# Side-chain changes in a nanobody against an SDR family oxidoreductase

The target is an SDR family NAD(P)-dependent oxidoreductase from an Anaerolineales bacterium.

Target sequence, possibly a single domain: MINRKHLQGKVVVLISSGQAGSELAVFMAQQGADVALAYERDWRQTAVKTKQQVQALGQRCLLIGTATIDPDITNQIIEYAITIFGKMDAFIDLRVAD

Starting nanobody, numbered sequentially along the chain: QVQLVESGGGLVQPGGSLRLSCAASGFTFDDSIMYWVRQAPGKGPEWLSHMVVYNGNTKYTDSVKGRFTISRDNAKNTLYLQMNSLKPDDTAVYYCVARIFFVGLRYYWGQGTQVTVSS

This is the structural model for those sequences.
Amino acid sequence: MINRKHLQGKVVVLISSGQAGSELAVFMAQQGADVALAYERDWRQTAVKTKQQVQALGQRCLLIGTATIDPDITNQIIEYAITIFGKMDAFIDLRVAD
Amino acid sequence: QVQLVESGGGLVQPGGSLRLSCAASGFTFDDSIMYWVRQAPGKGPEWLSHMVVYNGNTKYTDSVKGRFTISRDNAKNTLYLQMNSLKPDDTAVYYCVARIFFVGLRYYWGQGTQVTVSS
């Protein structure tokens, strides 16, 4: 394949409450995506390690830590990520998919 | 704790220049959107300019476009406003404002610095 990065130039916003979010963020970064990773405070250390892994892959990782994530906070997360990145190509809330 | 401290204001003659600084602390500066806002006596706040700090993208209101330049030094966590061709109508208190995700997405204001443009 001429280009093996299927998500090059894409911006993905992830809401995570665990390890699955970290694994997905790294996977999408391997495919060329920039990632906004929103997480509940108990997962801060995992989120920081995930950011380091995404950066090591050459991609941007925006961390958004919060105590709770309700629909109003979710909308604020999306607004913030769009303002920082200039767009959002996908939104994934892993808390409900678990 | 979020802190924004403006400096560089003062008295200047029409046509003159000033450079305002805003020292930021208590948040990740590179993840913020930073603003300059001014408030003249008896008027509401006027949002002059902002910068998405990570990539340096900027916007300006028409009243200052071409005369004012927003910039930053990420190593110093400092935002700047270079103000040229100053007019008496630019007389105001100038505030540095940060939009950051801290207890939700909120605006945090500095204390302001006075700029007076007068003969």

All structures and shifts in binding here are computed predictions, unconfirmed by measurement.

## D31N and F101D

Following D31N and F101D, predicted binding is sharply reduced. In the starting binder, D31 in CDR1 forms a salt bridge with target R60, while F101 in CDR3 nestles among target I64, I73, Q76, I77 and Y80. The candidate has no reliable pose. Losing one charge or burying another could be responsible.

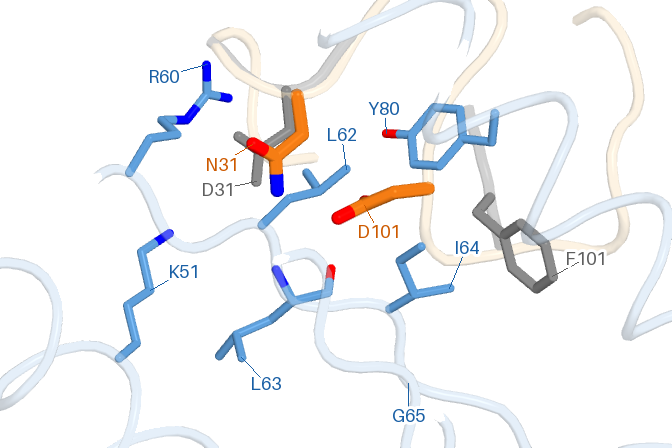
D31N and F101D overlaid on the earlier pose, with old side chains gray, new ones orange and target residues, including R60, I64 and Y80, blue. Each close-up shows one of several predicted models, with close polar atoms joined by dashes; the description keeps to bonds found in a majority of the models.

## F101M

With F101M, the binder is expected to bind less readily. Methionine keeps the position hydrophobic, yet the modelled complex becomes uncertain. The target patch around I64, I77 and Y80 may prefer a flat, rigid ring to a flexible chain.

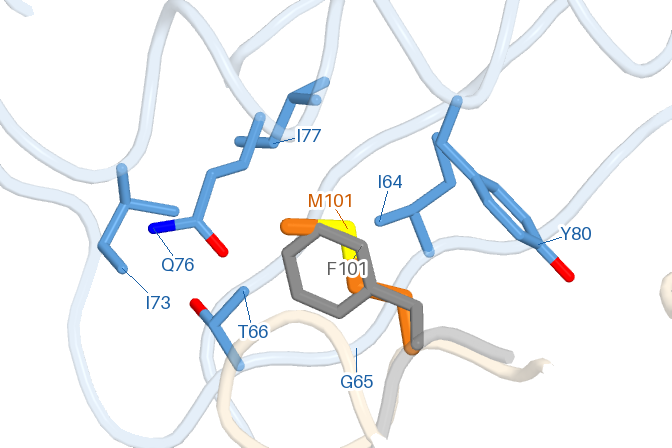
F101M beside target I64, Q76, I77 and Y80.

## I33Y

Carrying I33Y, the candidate is predicted to be a far weaker binder than the incumbent. Binder I33 rests against Y80, T83 and I84 on a target helix. Tyrosine yields no dependable pose, perhaps because its ring is too large for the space.

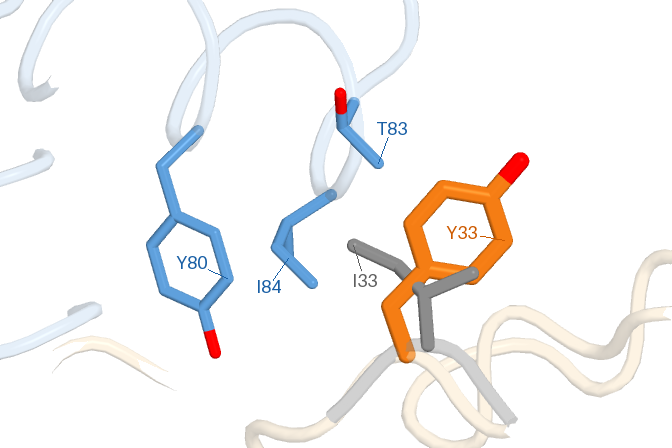
I33Y facing target Y80, T83 and I84.

## D31I and Y54V

Swapped into the incumbent, D31I and Y54V severely impair modelled binding. Both original residues engage target R60, D31 through charge and Y54, in CDR2, through packing. The candidate cannot be placed reliably, and the two effects cannot be separated.

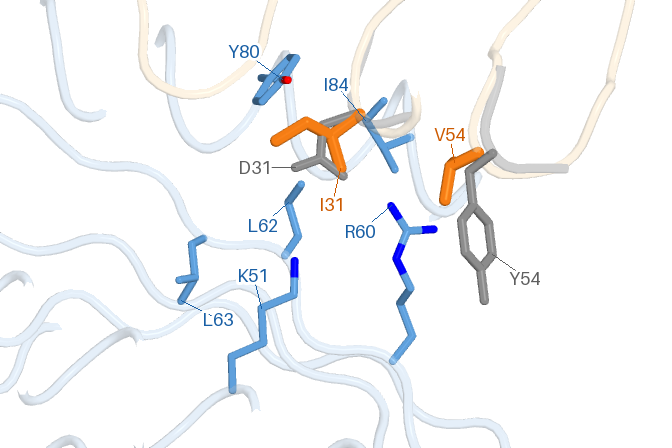
D31I and Y54V on the earlier pose, near target K51, R60 and L62.

## V52H

Following V52H, computed binding is reduced. Binder V52 makes a compact hydrophobic contact with target I84. Histidine is larger and more polar, which may be why the pose becomes doubtful.

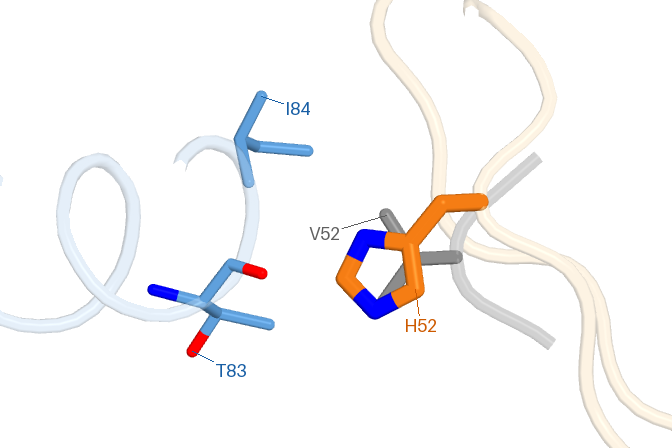
V52H next to target T83 and I84.

## Y54R

With Y54R, the binder is predicted to bind much less readily. A ring that lies against target R60 gives way to a positive side chain, and no convincing pose emerges. Repulsion between the two arginines is a plausible cause.

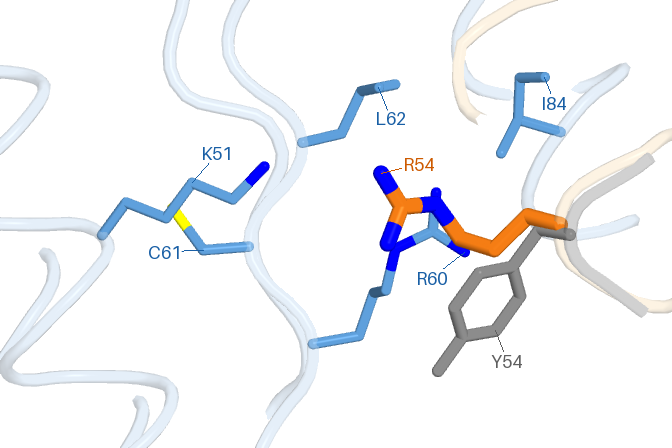
Y54R on the earlier pose, with target K51, R60 and L62.

## F102E

Carrying F102E, the candidate is predicted to be a far stronger binder and becomes the incumbent. F102 has no consistent target contact, and the glutamate only grazes target Y39, G65 and T66.

The clearer differences lie elsewhere in CDR3. Binder R99 gains packing and a backbone hydrogen bond with target Y80, and binder F101 bonds to target G65, backbone to backbone. Binder L105 loses its hydrogen bond to target Q76 and its packing against E79. Glutamate may let the loop settle differently, though its own light contacts do not explain so large a gain.

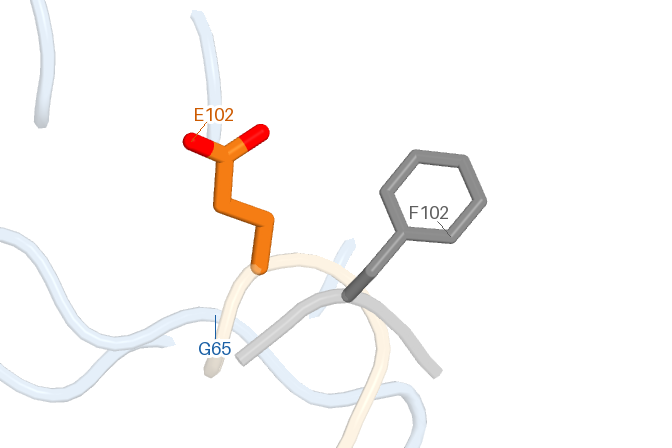
F102E near target G65, with the old binder overlaid on the new pose.

## E102Y

Swapped into the new incumbent, E102Y strongly impairs predicted binding. Like the earlier phenylalanine, tyrosine finds no steady partner, and binder R99 loses its new contacts with target Y80. Both aromatics therefore seem to support this loop arrangement less well than glutamate.

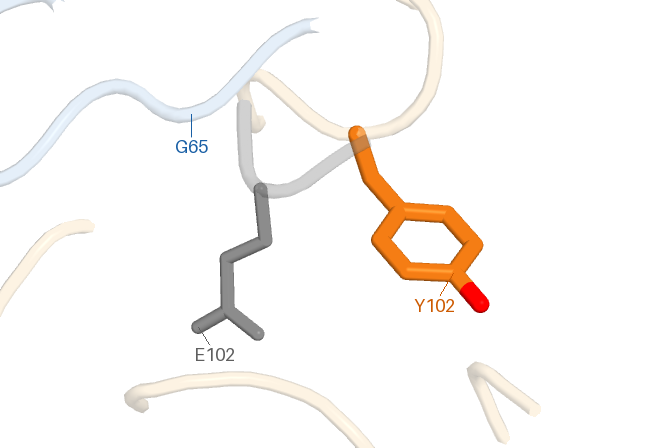
E102Y near target G65.

## V103W

Following V103W, modelled binding is essentially unaltered, so the incumbent keeps valine. Tryptophan preserves the backbone hydrogen bond with target G65 and adds packing against target R41. There appears to be room for a large ring, but the extra contact brings no clear benefit.

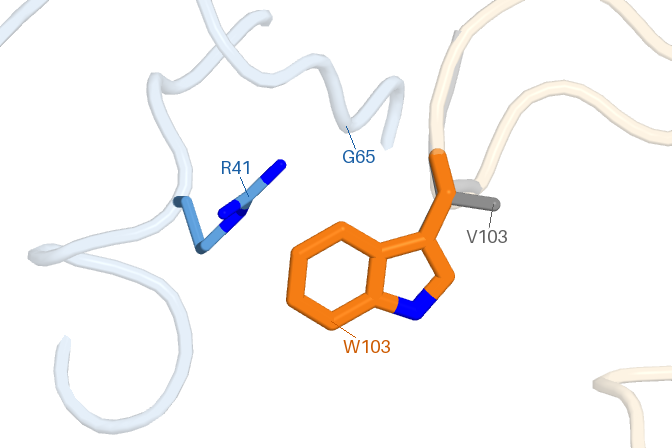
V103W with target R41 and G65.

## D31R

With D31R, the binder is expected to bind far less readily. In the current incumbent, D31 forms its salt bridge with target K51 and also touches L62. Reversing the charge probably turns attraction into repulsion, and the binder's placement becomes uncertain.

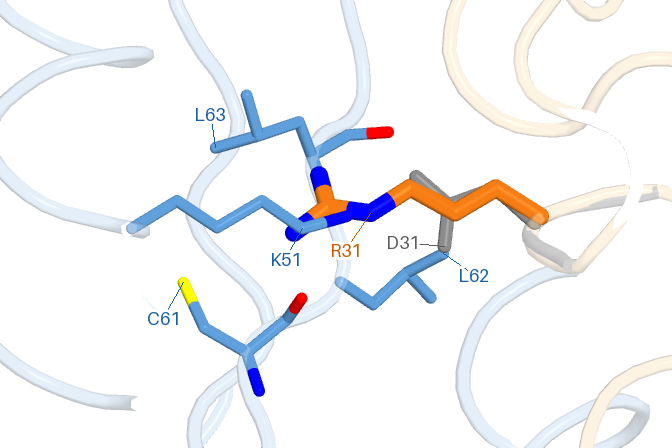
D31R on the earlier pose, beside target K51, L62 and L63.

## I33K

Carrying I33K, the candidate is predicted to be much weaker than the incumbent. No trustworthy pose remains. Lysine brings a charge to where isoleucine covers target Y80, T83 and I84, a largely nonpolar surface that probably cannot compensate for stripping water from it.

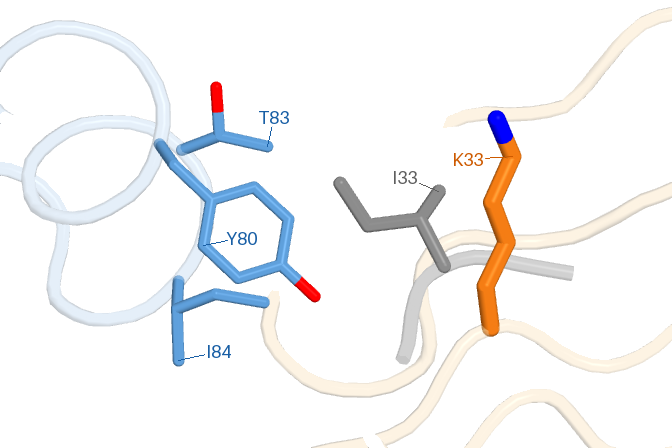
I33K against target Y80, T83 and I84.

## Y54F and G104L

Swapped in together, Y54F and G104L greatly impair computed binding. In the incumbent, Y54 leans on target R60 and G104 shares a backbone hydrogen bond with target G65. The candidate has no settled pose. Leucine might crowd that backbone pairing, but the missing tyrosine hydroxyl could also matter.

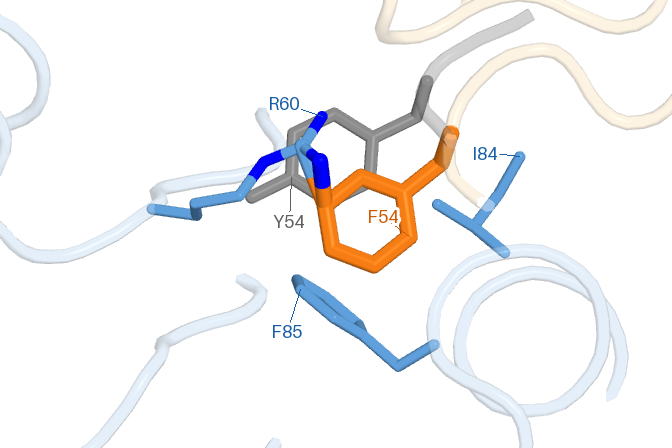
Y54F among target R60, I84 and F85.

## F101Y

Following F101Y, predicted binding is greatly reduced. The ring still meets target I64 and Y80, and the residue gains a hydrogen bond to Q76. However, it loses packing against target Q76 and I77, along with the backbone bond to G65. Accommodating one hydroxyl seems to disturb a close fit.

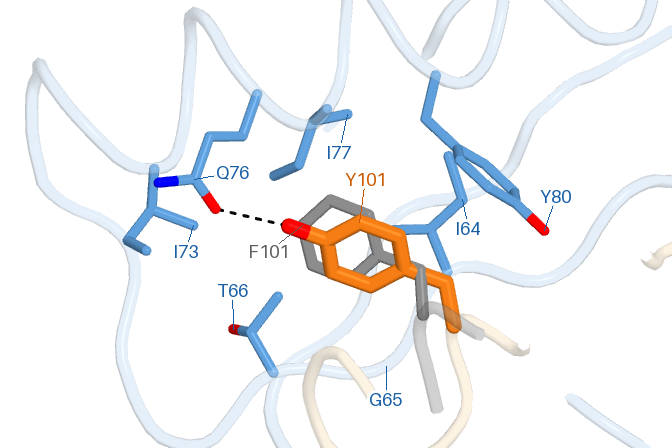
F101Y with target I64, G65, Q76, I77 and Y80.

## G104F

With G104F, the binder is modelled to bind much less readily. The backbone bond to target G65 disappears, phenylalanine finds no lasting contact, and binder R99 stops packing against target Y80. Glycine's small size or backbone freedom probably lets the two chains approach closely.

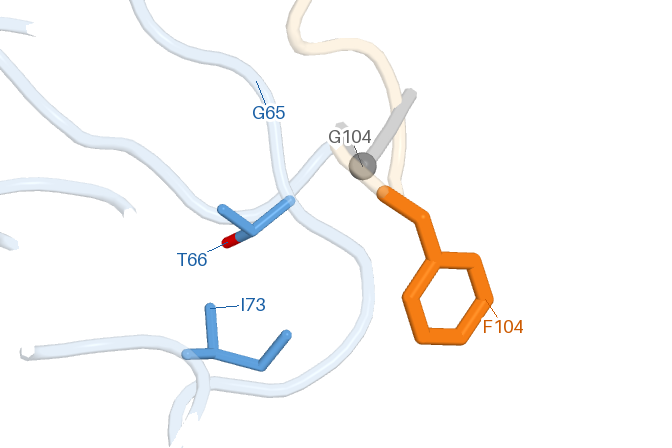
G104F near target G65, T66 and I73.

## Y54I

Carrying Y54I, the candidate is predicted to be a stronger binder and takes over as incumbent. Isoleucine keeps the packing against target R60, adds a backbone hydrogen bond to it and reaches L62. Binder D30 gains a salt bridge with target K51, while binder D31 now touches target L63 and bonds to its backbone.

A compact hydrophobic side chain may seat both loops closer to this target strand. The similar valine appears only alongside D31I, so that result does not contradict the idea.

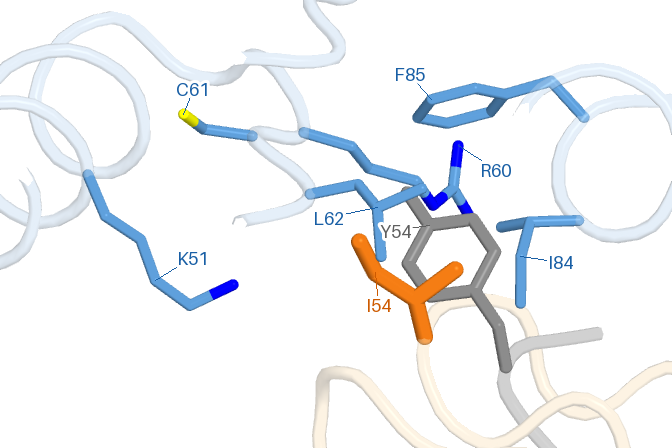
Y54I beside target K51, R60, L62 and F85.

## S32A and I33L

Swapped into the incumbent, S32A and I33L leave predicted binding about the same, and neither is kept. Binder position 32 only brushes target Y80 and I84 either way. Leucine touches target Y80, T83 and I84 more lightly than isoleucine does, but seems tolerated in this pairing.

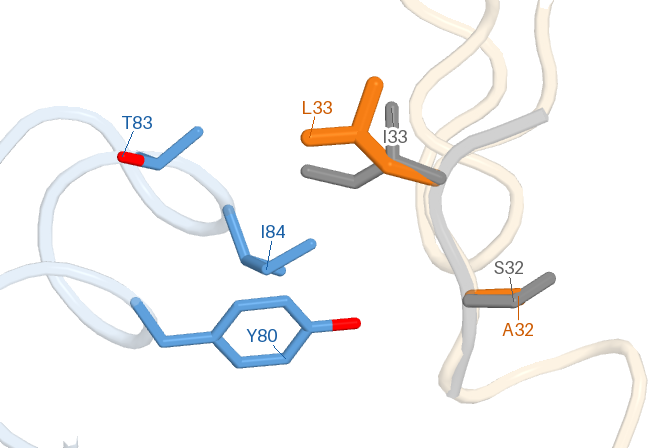
S32A and I33L facing target Y80, T83 and I84.

## D31P

Following D31P, computed binding falls steeply. Binder D31 now links target K51, L62, L63 and Y80 through charge, packing and hydrogen bonds. Proline removes both the carboxylate and the backbone NH and constrains the loop, any of which could explain the lack of a reliable pose.

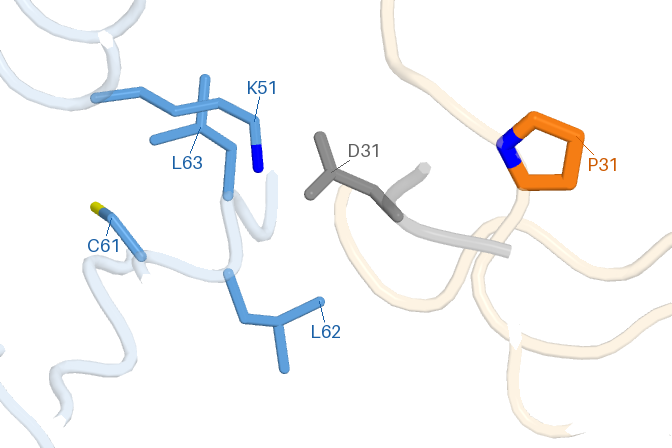
D31P on the earlier pose, near target K51, L62 and L63.

## V52T and V103W

With V52T and V103W, the binder is expected to bind more readily, and both changes are kept. Threonine, shaped much like valine, still meets target I84. Binder W103 lies against target R41, though the position loses its backbone bond to G65. Binder T28 gains a hydrogen bond to target R44, and binder R99 regains the salt bridge to target E79 seen at the start.

V103W alone makes little difference in an earlier incumbent, which hints at a role for V52T or the combination, but no candidate isolates the threonine.

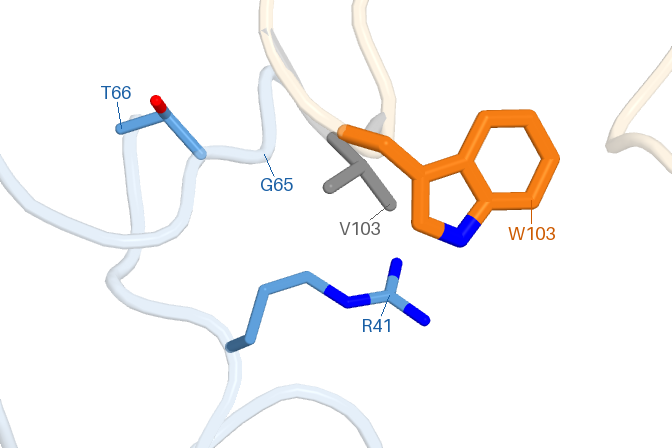
V103W with target R41, G65 and T66.

## The resulting design

The best design overall carries V52T, Y54I, F102E and V103W. Its interface is confidently modelled, and it is predicted to bind far better than the starting nanobody.

Final sequence: QVQLVESGGGLVQPGGSLRLSCAASGFTFDDSIMYWVRQAPGKGPEWLSHMTVINGNTKYTDSVKGRFTISRDNAKNTLYLQMNSLKPDDTAVYYCVARIFEWGLRYYWGQGTQVTVSS

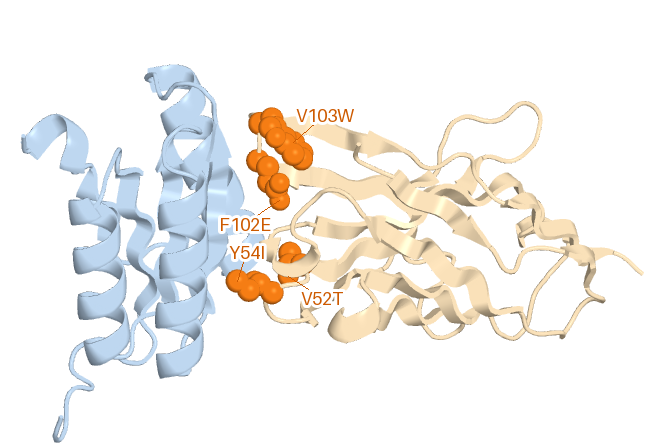
The whole final complex, with the target pale blue, the binder pale orange and the changed side chains as orange spheres.

## What this target wants from a binder

Against the target's helical face around I77, Y80 and I84, the predictions favor closely fitting hydrophobic groups: phenylalanine at binder 101 and an aliphatic residue such as isoleucine at 33. A small branched residue suits binder 52, and binder R99 adds a salt bridge to target E79.

Around target K51, R60 and L62, they favor aspartates at binder 30 and 31 and isoleucine at 54. In CDR3, they favor glycine at 104, which joins F101 in backbone bonding to target G65, and glutamate at 102, which pairs with target R44 in the final model. Binder 103 accepts valine or tryptophan.

The predictions argue against arginine at binder 31 or 54, proline at 31, tyrosine or lysine at 33, histidine at 52, aromatics at 102 and bulk at 104. At 101, even methionine and tyrosine fall short of phenylalanine.